# Swaps in a minibinder against an aphid SUMO-like domain

Target, a Rad60/SUMO-like domain-containing protein from Aphis gossypii: MTEDKGEDATEYMNLKILGHDNSVTPFKIKKHALLIKCLKTYFKIIGLDRVSVIFSFDGHRIIKTDTPSSLEMKEGDVIEVFLRQIGG

Starting binder, 92 residues: DLAEKFIDKVAEEFDKLPGIEDVIIGMSERPSSSGPGVIEVTLLIIVEFRDKEGNEVEKEFKATFPYEAKDYEKAYEEFLKFFEKVKKEVPQ

The target's site comprised a strand running through P26 and K28, neighbouring Y12, and a helix carrying K37, C38, T41, K44 and I45. The binder's first strand paired with the target strand, its first helix lay over Y12, P26 and K28, and its sheet faced the target helix.

Every structure and binding outcome here was computed, not measured. Swaps were made in the binder, each time on the baseline, the best design up to that point.

## Trial 1: A11E, D22Q, S28I

Binder A11 sat against target Y12 and K28, D22 against target A33, and S28 against target I45. Together the swaps were predicted to destabilize the complex, and the baseline stayed. The variant could not be placed reliably, so no single swap could be blamed.

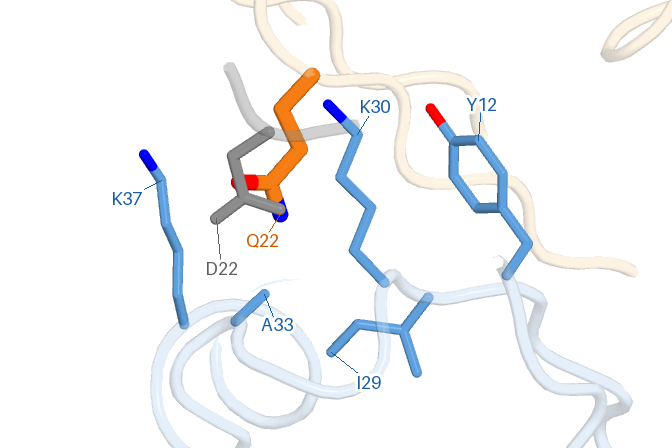
D22Q near target Y12, K30, A33 and K37, with the old side chain gray, the new one orange and target residues blue. In every panel, a dashed line is a polar contact in that particular model; a bond that most other predictions lack is treated as absent in the text.

## Trial 2: K62E

K62, on the binder's third strand, only grazed target K44. Predicted binding was reduced with glutamate, which was dropped. An acid beside a lysine might have seemed attractive, but no dependable structure emerged to explain the loss.

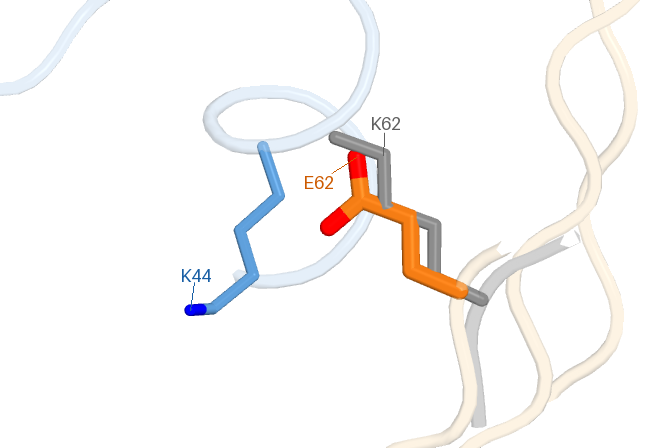
K62E beside target K44.

## Trial 3: A11K

A11 faced target Y12 and K28 from the binder's first helix. The lysine variant was expected to be a weaker binder and was set aside. Its placement was uncertain. Since A11E had also been in a losing variant, this spot may have had little room for a long, charged side chain.

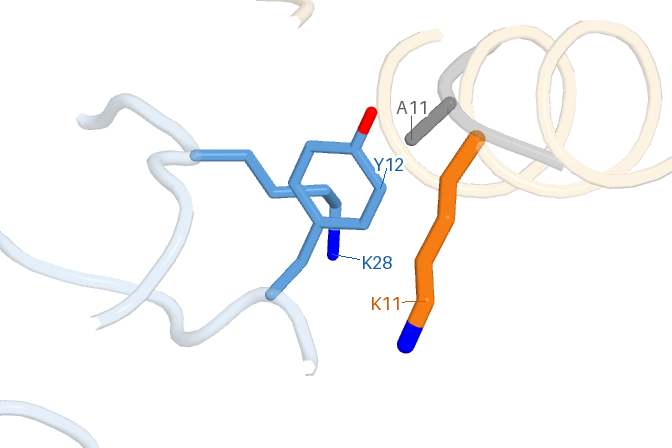
A11K with target Y12 and K28.

## Trial 4: I46N

I46, on the binder's second strand, brushed target T41. Asparagine was predicted to improve binding and entered the baseline. N46 lay lightly against target K37 and T41, while binder K62 gained a hydrogen bond to the backbone of target K44. A polar residue may have suited this loosely covered spot, though its own contacts explained little.

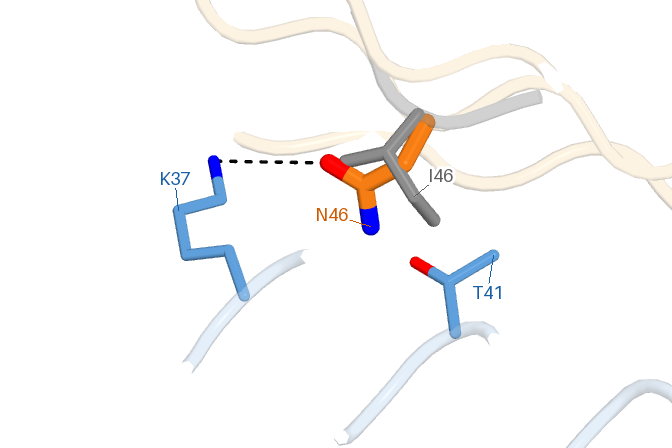
I46N near target K37 and T41.

## Trial 5: D22L

D22, on the binder's first strand, made only faint contact with target H32, A33 and K37. Predicted binding was greatly improved, and leucine was carried forward. L22 rested against target Y12 and made a backbone hydrogen bond with it. Binder E21 gained a salt bridge to target K30 and E4 reached target N14, although A11 lost its contact with Y12 and K62 its new hydrogen bond. Leucine probably helped by covering surface without the cost of stripping water from a charge.

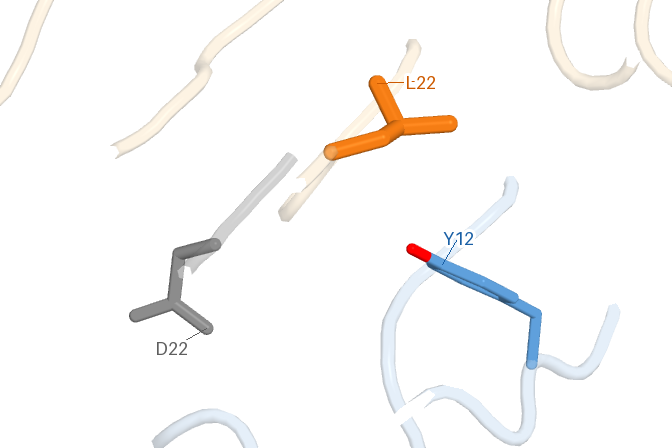
D22L at target Y12, with the old binder laid onto the new pose.

## Trial 6: D8S, L22R, L44G

Binder D8 formed a salt bridge with target K28, L22 lay on target Y12, and L44 covered target T41, K44 and I45. The set was predicted to impair binding severely and was discarded. No trustworthy arrangement was found. Losing an acid and adding an arginine may have been unfavorable on this lysine-rich face, but the effects could not be separated.

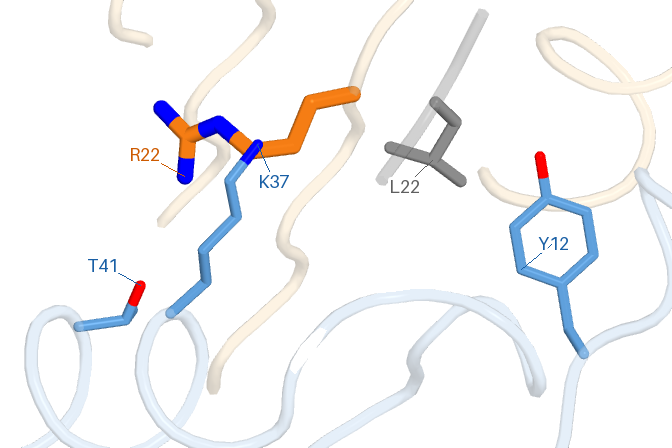
L22R near target Y12, K37 and T41, with the variant laid onto the earlier design's pose.

## Trial 7: I24V

Binder I24 nestled between the target's strand and helix, touching F27, I29, K37, C38 and T41. Predicted binding was essentially unchanged, and the baseline kept isoleucine. V24 retained only target I29 and C38, suggesting that a smaller branched hydrophobic residue still filled the part that mattered.

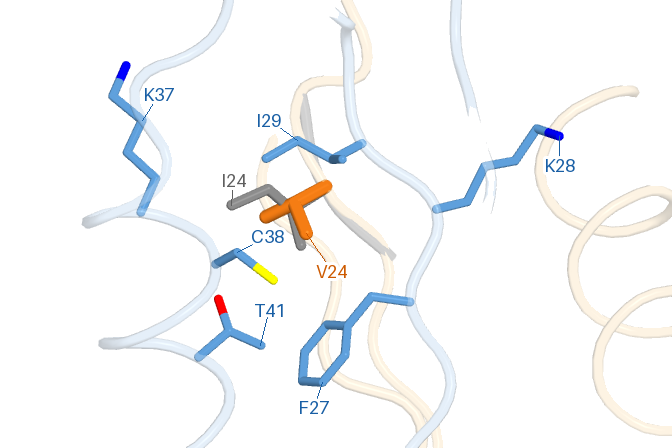
I24V among target F27, I29, K37, C38 and T41.

## Trial 8: M27A

Binder M27 lay against target P26 and shared a backbone hydrogen bond with it. Alanine was expected neither to help nor to hurt appreciably, and was not adopted. The backbone bond survived. Binder E4 moved from target N14, K16 and E75 to P26, and A11 and D15 met target Y12. The methionine side chain appeared dispensable.

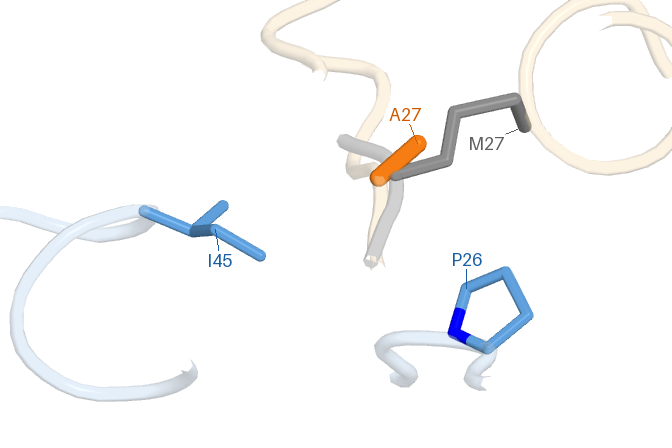
M27A with target P26 and I45.

## Trial 9: E4L, I25V, L44F

Binder E4 touched target N14 and formed a salt bridge with K16, though it lay close to the like-charged E75. I25 paired with the backbone of target K28, and L44 covered target T41, K44 and I45. The combination was expected to hurt, so the baseline stood.

L4 made no lasting contact, V25 kept the pairing, and F44 reached target T25 and F27 as well as T41 and I45. Binder I24 lost its contact with target T41, and E60 stopped resting on K44. The ring may have crowded its neighbours, but it was not tested alone.

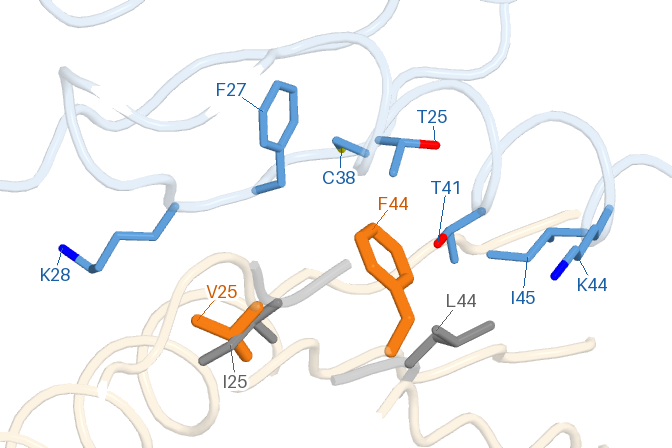
L44F and I25V with target T25, F27, K28, T41 and I45.

## Trial 10: A3M, E4N, L22G

Binder A3 skimmed target P26, E4 engaged target N14 and K16, and L22 lay on target Y12. This variant was expected to be a much weaker binder and was rejected. M3 settled against P26, but N4 and G22 held no consistent contacts. The binder's backbone bonds from V23 to target K30 and from M27 to target P26 disappeared, as did the E21 salt bridge. A flexible glycine may have loosened the paired strand, although the other swaps could have contributed.

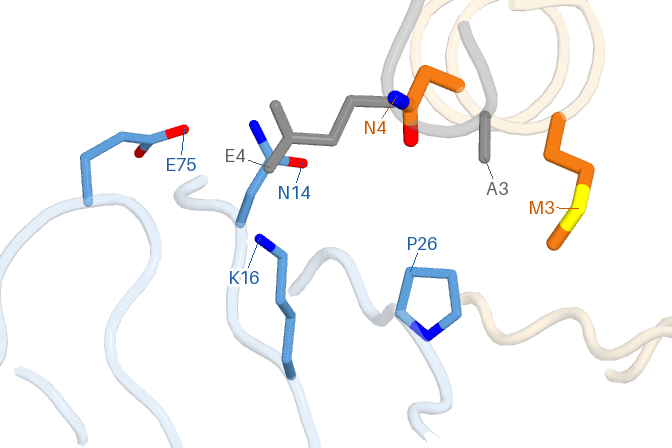
E4N and A3M near target N14, K16, P26 and E75.

## Trial 11: A3V, I7V, E21S

Binder A3 was just within reach of target P26, I7 rested on P26 and K28, and E21 formed a salt bridge with target K30. A large destabilization of the complex was predicted, and none of the swaps was kept. Without a credible structure, the cause remained open; reduced packing by the shorter V7 was one possibility.

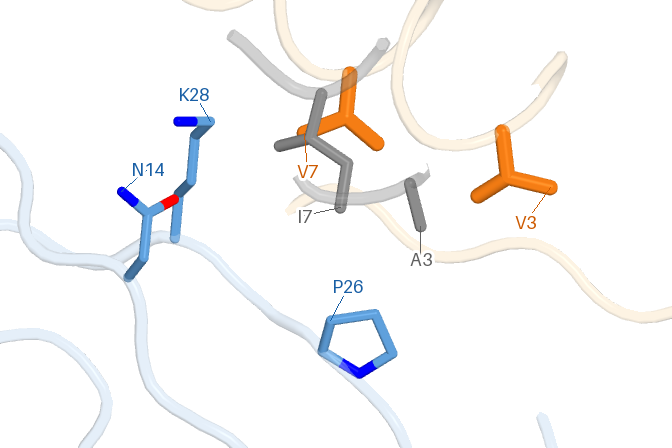
I7V and A3V near target N14, P26 and K28.

## Trial 12: L22N, I24V, E58M

Binder L22 contacted target Y12, I24 filled the groove by target I29 and C38, and E58 formed a salt bridge with target K37. Predicted binding was sharply reduced, leaving the baseline in place. The model gave no reliable placement. Because I24V alone had been neutral, suspicion fell on the loss of the leucine, the acid, or both.

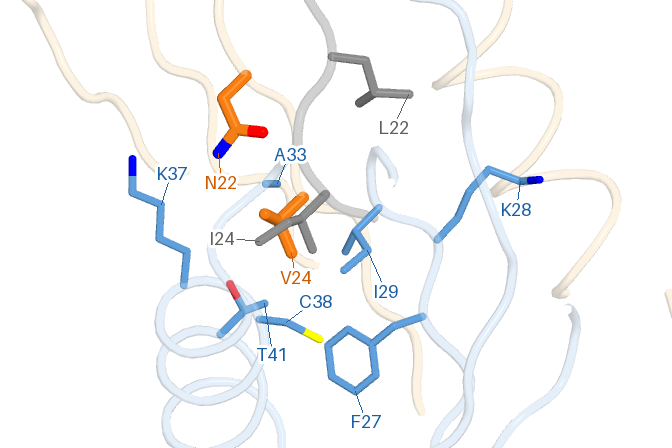
I24V and L22N with target F27, I29, A33, K37, C38 and T41.

## Trial 13: E21R

Binder E21 lay along target K30 in a salt bridge. Reversing the charge left predicted binding about the same, and glutamate stayed. R21 put a positive charge near K30, while binder T42 gained contact with target I45. The salt bridge apparently contributed little, perhaps because water screened it.

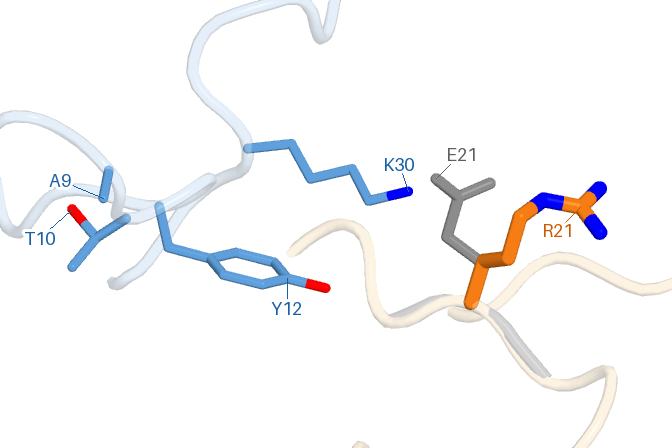
E21R near target A9, T10, Y12 and K30.

## Trial 14: D8S, E21Q, E58K

Binder D8, E21 and E58 formed salt bridges with target K28, K30 and K37, respectively. Replacing them was predicted to impair binding greatly, and the variant was dropped. The binder shifted: S8 and K58 had no persistent partners, Q21 scarcely reached K30, and E4 lost its contacts. Given the tolerance of E21R, positions 8 and 58, or the overall loss of negative charge, were the likelier causes.

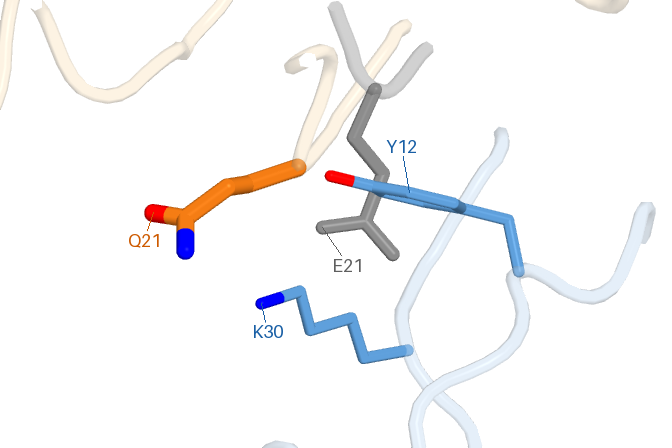
E21Q near target Y12 and K30, with the old binder laid onto the new pose.

## Trial 15: V23A, M27A, L44G

Binder V23 and M27 made backbone hydrogen bonds with target K30 and P26, M27 also leaned on P26, and L44 covered target T41, K44 and I45. The swaps were predicted to stabilize the complex, and all joined the baseline.

Both backbone bonds held, A23 touched target Y12, and G44 kept only slight contact with T41 and I45. Binder A11 regained target Y12, L22 met H32, and E4 left N14, K16 and E75 for P26. Smaller side chains may have let the surfaces settle together. M27A alone had been neutral, and no individual swap could be credited.

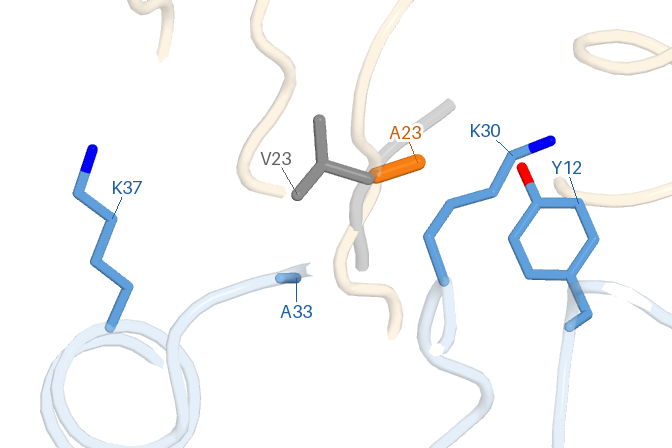
V23A with target Y12, K30, A33 and K37.

## Trial 16: F14I, L22V, A27D

Binder F14 grazed target Y12, L22 now rested on target H32 and A33, and A27 paired with the backbone of target P26. The changes were expected to hurt badly and were not retained. I14 still grazed Y12, and V22 lay against it. D27 lost the backbone bond, only brushing target T25, P26 and Y42, while binder E4 and I7 came off P26. A charge at this strand junction plausibly disturbed the pairing, though A27D was not isolated.

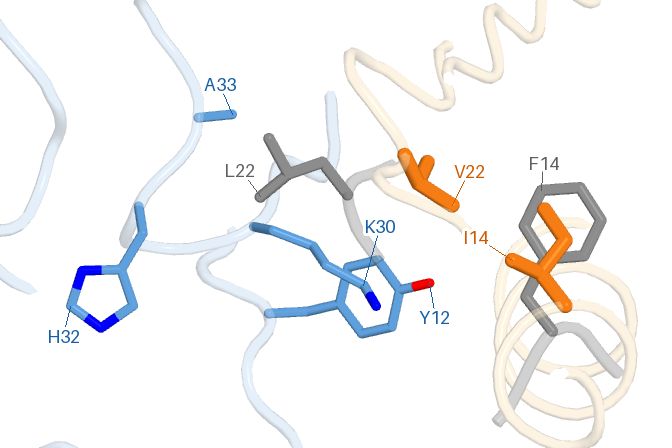
L22V and F14I near target Y12, K30, H32 and A33.

## The final design

The best design came from trial 15 and carried D22L, V23A, M27A, L44G and I46N. It was expected to be a much stronger binder than the start, with a confidently modelled interface.

Final sequence: DLAEKFIDKVAEEFDKLPGIELAIIGASERPSSSGPGVIEVTLGINVEFRDKEGNEVEKEFKATFPYEAKDYEKAYEEFLKFFEKVKKEVPQ

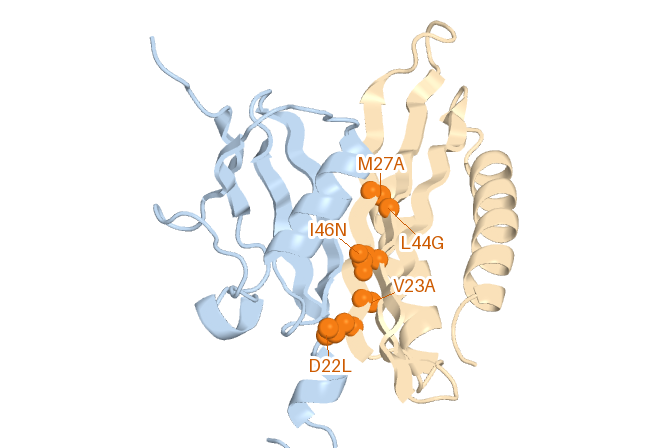
The final complex, with the target pale blue, the binder pale orange and side chains that differ from the start as orange spheres.

## What the predictions favored

The predictions favored a binder strand paired through positions 23, 25 and 27 with the backbone of target K30, K28 and P26. Alanine sufficed at 23 and 27. Position 24 suited isoleucine or valine against target I29 and C38. Leucine at 22 gave the largest predicted gain from a single swap, and every variant replacing it fared much worse, though always with other changes.

On the binder's helix, I7 and a small A11 covered target P26, K28 and Y12. Binder acids at 8, 15, 48, 58 and 60 met the target's lysines, whereas the charge at 21 mattered little. Asparagine was favored at 46, and glycine at 44 was accommodated alongside the alanines at 23 and 27.

The predictions argued against lysine at 11, glutamate at 62 and removing several acids at once. Glycine at 22, aspartate at 27 and phenylalanine at 44 were also suspect, on the weaker evidence of combined swaps.